# Designing a minibinder against ADP-ribosylation factor

This site on ADP-ribosylation factor from Siluroidei sets aromatic and aliphatic side chains close beside charged ones. Covering nonpolar surface is generally favorable, but stripping water from a polar group has a cost that a new partner must repay. A binder, here a helical minibinder of 94 residues, has to balance the two.

Target sequence: MGLTISSLFGRLFGKKQMRILMVGLDAAGKTTILYKLKLGEIVTTIPTIGFNVETVEYRNICFTVWDVGGQDKIRPLWRHYFQNTQGLIFVVDSNDRERVAESADELSKMLQEDELRDAVLLVFANKQDLPNAMPVSELTDKLGLQSLRSRTWYVQATCATQGTGLYEGLDWLSNELSKR

Starting binder sequence: SELERIVKEMEEALRNADPDRLREVADMMAEFFEKEEDREIKNDIIMLLFDYYYGVKFKLKLIDESDKELKEKYRRMISVLEDLLIELYDEFNQ

Folding the sequences together gives this model.
Amino acid sequence: MGLTISSLFGRLFGKKQMRILMVGLDAAGKTTILYKLKLGEIVTTIPTIGFNVETVEYRNICFTVWDVGGQDKIRPLWRHYFQNTQGLIFVVDSNDRERVAESADELSKMLQEDELRDAVLLVFANKQDLPNAMPVSELTDKLGLQSLRSRTWYVQATCATQGTGLYEGLDWLSNELSKR
Amino acid sequence: SELERIVKEMEEALRNADPDRLREVADMMAEFFEKEEDREIKNDIIMLLFDYYYGVKFKLKLIDESDKELKEKYRRMISVLEDLLIELYDEFNQ
């Protein structure tokens, strides 16, 4: 059984696996994105006994889903979990103008963490299929992305319910992380 | 190894949605963690507990609203993992 524990630790924290965090406010579409990726033949398997920790594995990308907008008693401990995090997927609801400032604030707080300094940023501008959704250019401005000088970032328009844009975004992320 | 056994029992409690058993195993993990001197192993335990914590929170979202008993068991398991994470993190940074 020690091999199973070592394999689990190596897969989650090993140098050949890319640790990615998917974050965003509740209802931004993170759960739908994960389901679409699982149904799209991305197999999430952690070699554990009797309990599967839900992660997505795609082209050596393995990531865990967080709900950034909730109150979380372990929020002060987040910097510990950020260790060895190489990428951040931030999911935003393009149609929710009332909460976009809250999303921008949460993203800004995360990007200021020292442990995430070198993490590549992928933004899923989700729900772009809706007729009144903010254009990507407006979201880019409201999220403050143009002011990021030393961070690699990209905004991918997505419709998680249709699966549109998901693999394109993950391909960009995987390609950027492979350059390092 | 003792750690391997504790992890196996923790995963079984999670699979069975058994928050009372999970708390018992959490106490065993806390005792192991206190005696462990290898900082890399301590770090790996904390990282594993984070993955369990967010994994259970994600699964809670998938449980049908009508199954209130199961949702409550998941909430209790989340609380156990929160308490354990806070305790171990505080000790790790002593």

All structures and binding effects described here are predicted by computation, and none has been measured. Each mutant is built on and compared with the reference, meaning the best design so far, beginning with the starting binder.

## Along binder helix 3

Relative to the reference, is the I45K mutant predicted to be a tighter or a looser binder?

Result: Tighter, and I45K joins the reference. Binder I45, on helix 3, only grazes target F9, and the lysine has no lasting target contact. The binder shifts position, and its L14 leaves target F51. No new contact explains the gain.

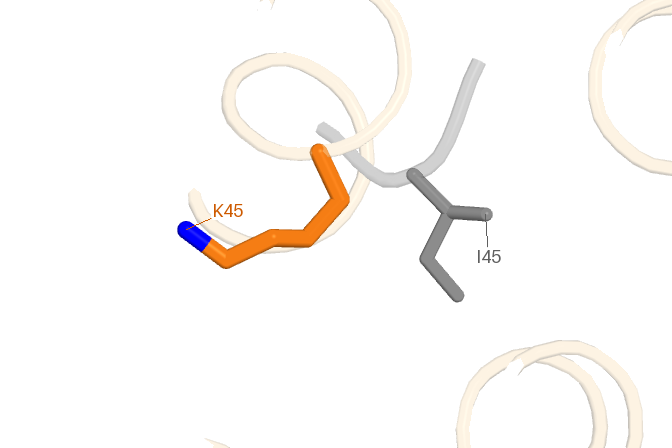
Close-up of I45K with the old side chain gray and the new one orange; target residues, blue in other close-ups, are too distant to be drawn. Each close-up shows one of several predicted models, with close polar atoms joined by dashes; the text follows the consensus of the predictions, so the two can differ.

Is F58Y expected to let the binder engage the target more strongly?

Result: No, less strongly, so F58 stays. This phenylalanine, late in binder helix 3, rests against target T31. With tyrosine the binder cannot be placed reliably, leaving no contacts to interpret. The added hydroxyl may be hard to accommodate in this arrangement.

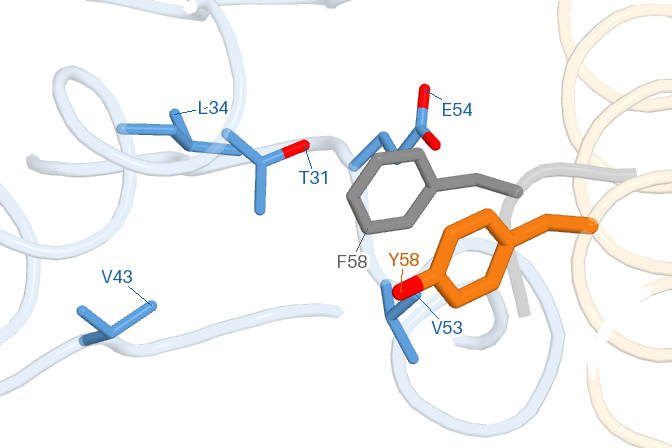
F58Y with target T31, L34, V43, V53 and E54.

Consider K57R. Does it raise, lower, or preserve predicted binding?

Result: Preserves it, and the reference is unchanged. Binder K57 forms a salt bridge with target D72, as does the arginine, so either positive side chain appears to serve. Binder L85 also gains contact with target I74, without evident benefit.

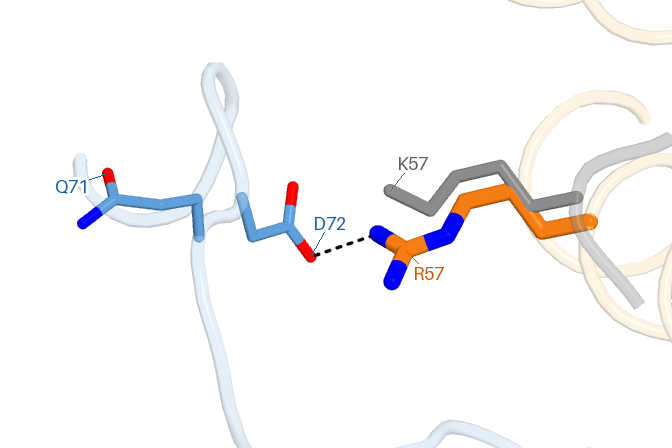
K57R with target Q71 and D72.

Is the F58S mutant modelled as a tighter or a looser binder than the reference?

Result: Looser, and it is set aside. Serine replaces the ring that lies against target T31 with a small polar group, and the binder's placement becomes uncertain. Loss of nonpolar bulk is a plausible cause.

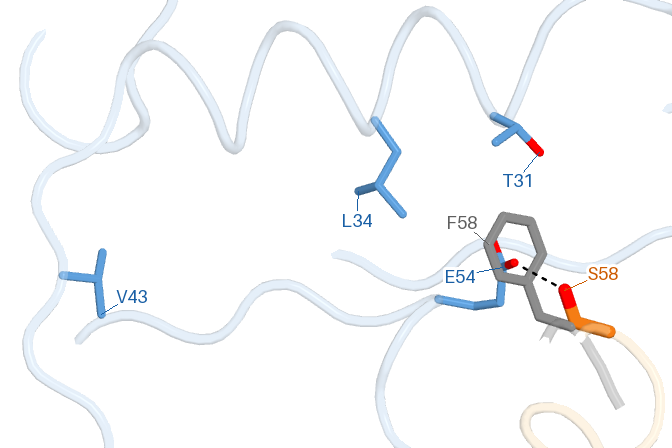
F58S with target T31, L34, V43 and E54.

Will F58E strengthen the binder's predicted hold on the target?

Result: No, it weakens it, and F58 remains. Glutamate puts a negative charge where the ring meets target T31, and no dependable bound arrangement emerges. It is longer than serine but also falls short, suggesting that a polar chain is a poor substitute for the ring.

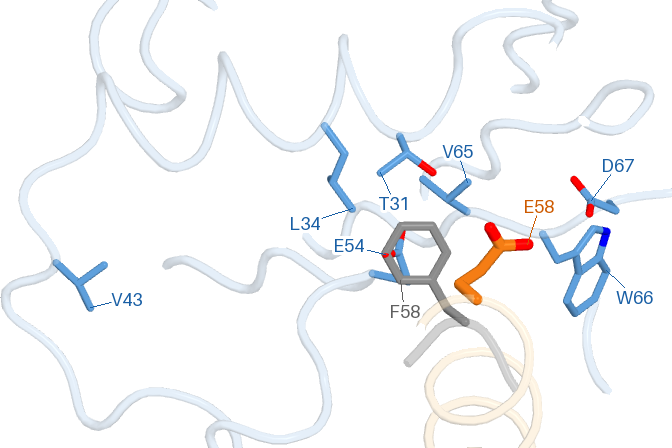
F58E with target T31, L34, V43, E54, V65, W66 and D67.

Take G55A. Does computed binding rise, fall, or hold?

Result: It holds, and the reference keeps glycine. Binder G55, in helix 3, has no persistent target contact, and alanine's methyl only brushes target I49. Binder Y89 loses its hydrogen bond to target R79. Alanine generally suits a helix better than glycine, but no net advantage appears here.

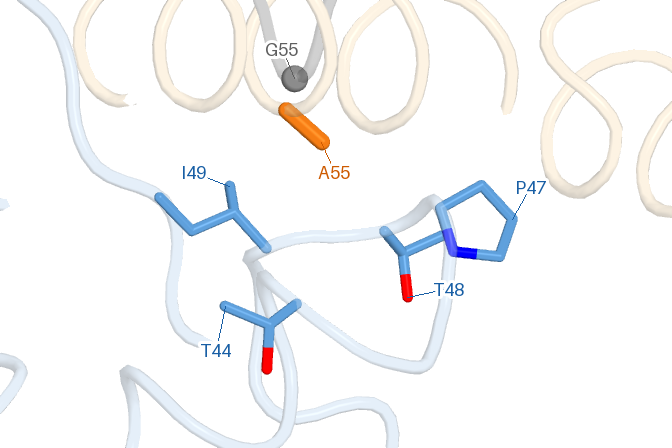
G55A with target T44, P47, T48 and I49.

Compared with the reference, is G55L predicted to bind more tightly or more loosely?

Result: Neither, so it is not carried forward. Unlike glycine, leucine reaches the ring of target F51. Binder L85 gains contact with target I74, while binder Y89 again loses its bond to target R79. Position 55 seems to have room for a larger side chain without needing one.

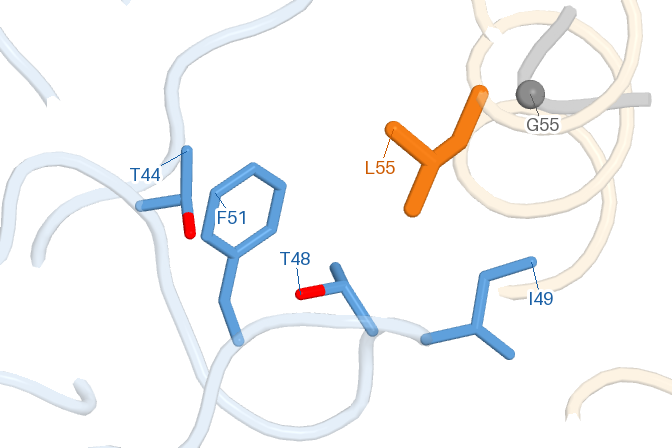
G55L with target T44, T48, I49 and F51.

## Binder helix 1 and the end of helix 3

Is R15M+K57R+L62R expected to make the binder engage more strongly?

Result: Yes, more strongly, and all three mutations enter the reference. Binder R15, on helix 1, and L62, on helix 3, have no stable target partners, whereas M15 lightly touches target F51 and R62 hydrogen-bonds to target T31. Binder R57 keeps the salt bridge to target D72, lies against that residue, and adds a hydrogen bond to the backbone of target Q71.

The binder also moves, returning its L14 to target F51 and breaking the salt bridge between its E82 and target K73. No single mutation can take the credit, and K57R alone made no clear difference.

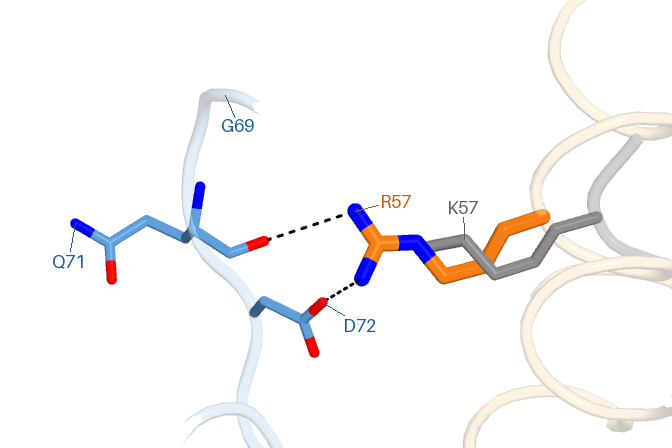
K57R, from the R15M+K57R+L62R mutant, with target G69, Q71 and D72.

Consider F58Y on this reference. Does it raise, lower, or preserve predicted binding?

Result: Lowers it, so phenylalanine is retained. Binder F58 now sits against target E54, V65 and D67. Tyrosine keeps those neighbors and also touches and hydrogen-bonds to target T31. The contacts do not explain the loss, though the bond may fail to repay the cost of taking the hydroxyl out of water.

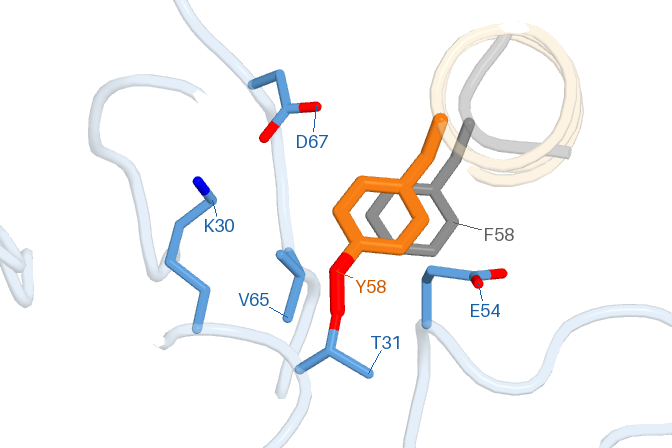
F58Y with target K30, T31, E54, V65 and D67.

## Around the target's aromatic patch

Is the M47Q mutant a tighter or a looser binder in the predictions?

Result: Looser, and M47 stays. This methionine on binder helix 3 spreads across target R19, H80, Y81 and N84, of which glutamine keeps only Y81. Binder N43 moves its hydrogen bond from target H80 to Q83, and binder Y89 gains contact with target R79. Glutamine is similar in length to methionine, so its polar amide is probably less suited to covering these rings.

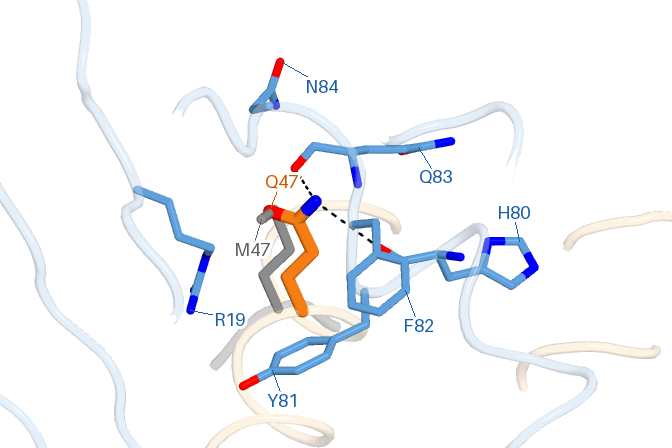
M47Q with target R19, H80, Y81, F82, Q83 and N84.

Will M47Y give stronger modelled engagement of the target?

Result: No, far weaker, and it is dropped. Tyrosine retains contact with target H80 and Y81 and hydrogen-bonds to target N84 and the H80 backbone, but lacks methionine's contact with target R19. Binder E82 regains its salt bridge to target K73. So large a loss despite added polar bonds suggests that a flexible, nonpolar chain fits here better than a rigid ring.

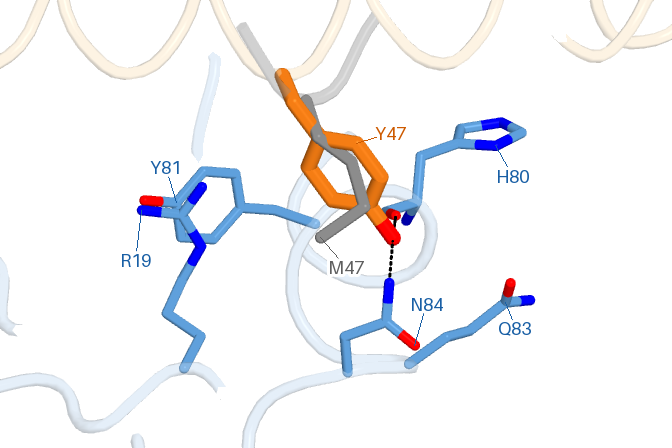
M47Y with target R19, H80, Y81, Q83 and N84.

Take Y54F. Does it raise, lower, or preserve computed binding?

Result: Raises it greatly, and this mutant becomes the reference. Binder Y54, on helix 3, lies among target W66, D72, I74 and W78, hydrogen-bonding to D72 and W78. Phenylalanine gives up those bonds and nestles against target W66, W78 and Y81. Only the hydroxyl is removed, so this aromatic pocket appears to prefer a wholly nonpolar ring.

Nearby contacts adjust too. Binder D51 settles against target Y81 and binder Y53 against target D72, while binder R57 trades its packing against D72 for a hydrogen bond to the target D67 backbone. Binder M47 and F50 lose touch with target N84 and I74, respectively.

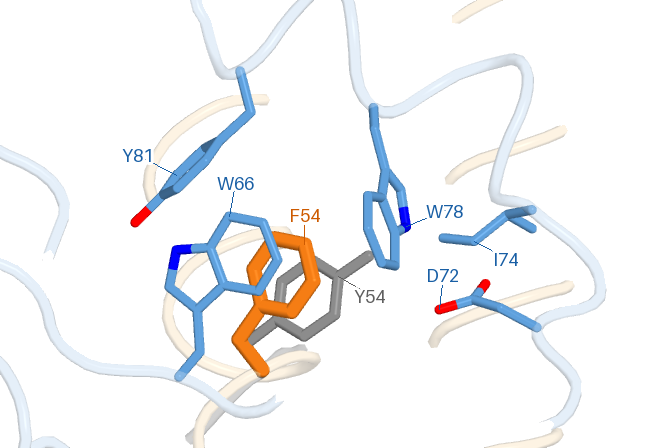
Y54F with target W66, D72, I74, W78 and Y81.

With binder F54 in place, is F58Y predicted to be tighter or looser than the reference?

Result: Neither; expected affinity is about the same, and F58 is kept. Phenylalanine contacts target T31, E54, V65, W66 and D67, while tyrosine leans on E54 and W66 and hydrogen-bonds to T31. The hydroxyl's cost seems to depend on the surrounding interface, since the same mutation hurt both earlier references.

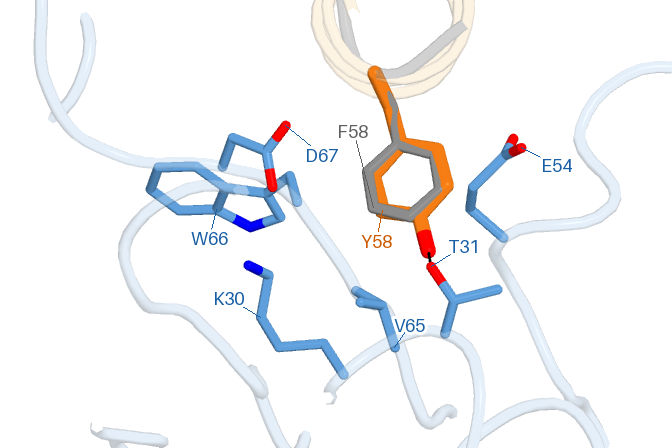
F58Y with target K30, T31, E54, V65, W66 and D67.

Will I46Q+F50S+F54M let the binder engage more strongly in the predictions?

Result: No, far less strongly, and the reference stands. These binder residues form a stripe along helix 3: I46 covers target H80, F50 meets target L77, H80 and Y81, and F54 occupies the aromatic pocket. The mutant has no trustworthy position on the target. Losing much of this hydrophobic surface is the likely cause, though the individual effects cannot be separated.

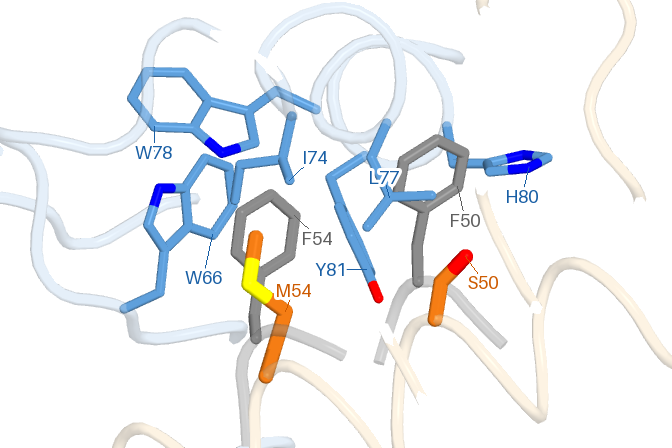
F50S and F54M, from the I46Q+F50S+F54M mutant, with target W66, I74, L77, W78, H80 and Y81.

## The flanks of the interface

Consider R62H. Does predicted binding rise, fall, or hold?

Result: It falls, so R62 stays. Binder R62 now forms a salt bridge with target D67, while lying near the like charge of target K30. Histidine only skims target T31. Binder K61 takes up a bridge to D67, and binder F50 and I86 gain contacts with target I74 and K73, respectively. However, binder F58 loses target V65 and W66, and binder Y53 no longer rests on target D72. This disturbed packing may contribute to the loss.

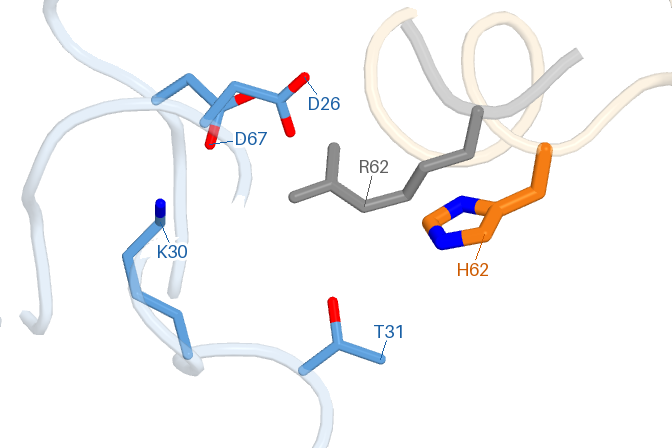
R62H with target D26, K30, T31 and D67.

Is L14K+L85F+I86F modelled as a tighter or a looser binder?

Result: Far looser, and none of it is kept. Binder L14, on helix 1, contacts target F51, while L85 and I86, on binder helix 4, both meet target I74. The mutant cannot be positioned with confidence. A charge at a nonpolar contact, crowding by the larger rings, or disruption of the binder's own fold could each be responsible.

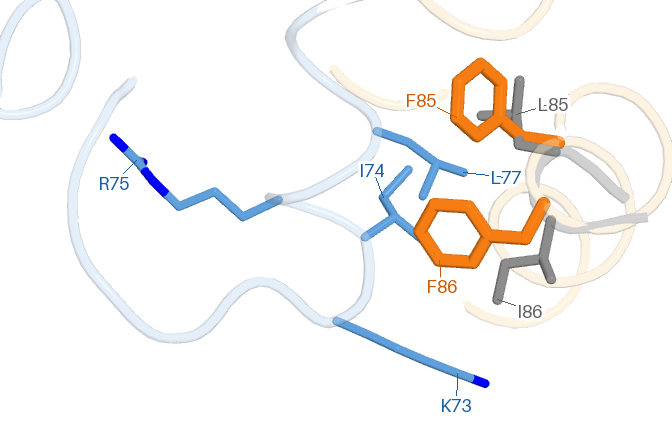
L85F and I86F with target K73, I74, R75 and L77, the mutant overlaid on the reference's pose.

Is R62L expected to let the binder engage the target more strongly?

Result: No, about as strongly, so the reference keeps arginine. Restoring leucine removes both the bridge to target D67 and the like-charge approach to target K30, and brings contact with target Y35. The binder shifts: its N43, F54 and F58 gain target Q83, T64 and L34, respectively, while losses include the contact of binder M15 with target F51. These changes may offset one another, and the salt bridge from position 62 appears dispensable.

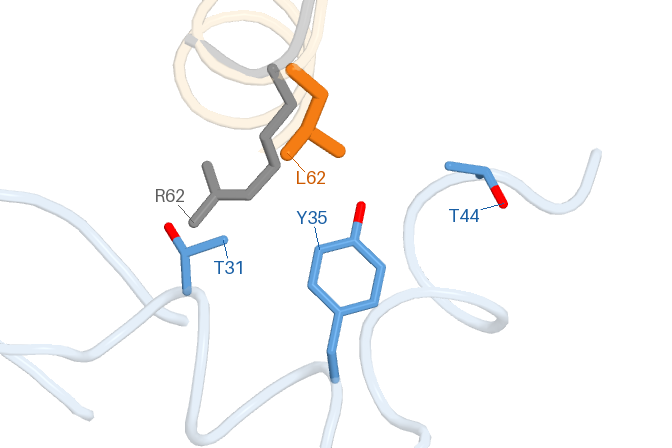
R62L with target T31, Y35 and T44, the reference binder overlaid on the new pose.

## The whole interface

The best design overall is R15M+I45K+Y54F+K57R+L62R. It is predicted to bind far better than the starting binder, and its interface is modelled with confidence.

Final binder sequence: SELERIVKEMEEALMNADPDRLREVADMMAEFFEKEEDREIKNDKIMLLFDYYFGVRFKLKRIDESDKELKEKYRRMISVLEDLLIELYDEFNQ

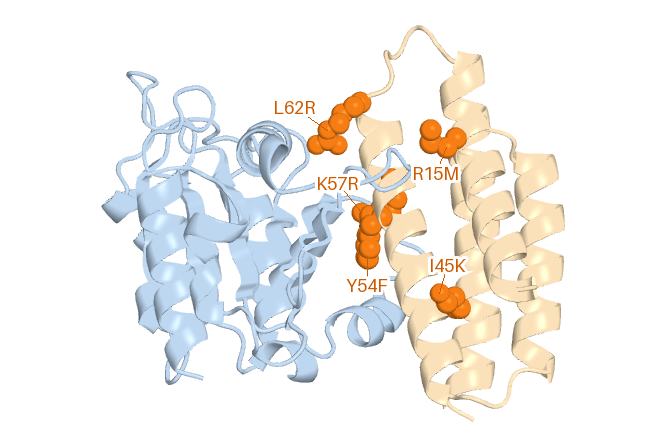
The final complex, with the target pale blue, the binder pale orange, and side chains that differ from the start as orange spheres.

What does this target want from a binder? The predictions favor a nonpolar stripe on helix 3, with binder I46, M47 and F50 covering the patch at target L77, H80 and Y81. Binder position 54 does best with phenylalanine against target W66, W78 and Y81, position 47 with flexible methionine, and position 58 with phenylalanine, which tyrosine at best matches. On the flanks, the favored design keeps binder L14 against target F51, and binder L85 and I86 against target I74.

Around this core, the modelled salt bridges pair binder D51 with target R19, R57 with target D72, K59 with target E54, R62 with target D67, and D83 with target K73. There appears to be latitude at binder position 57 for either lysine or arginine, at 62 for arginine or leucine, and at 55 for glycine, alanine or leucine.

The predictions disfavor serine or glutamate at binder position 58, glutamine or tyrosine at 47, histidine at 62, and combined changes that make the nonpolar contacts polar or bulkier. Near the target's aromatic patch, they favor well-fitted nonpolar side chains over extra hydrogen bonds.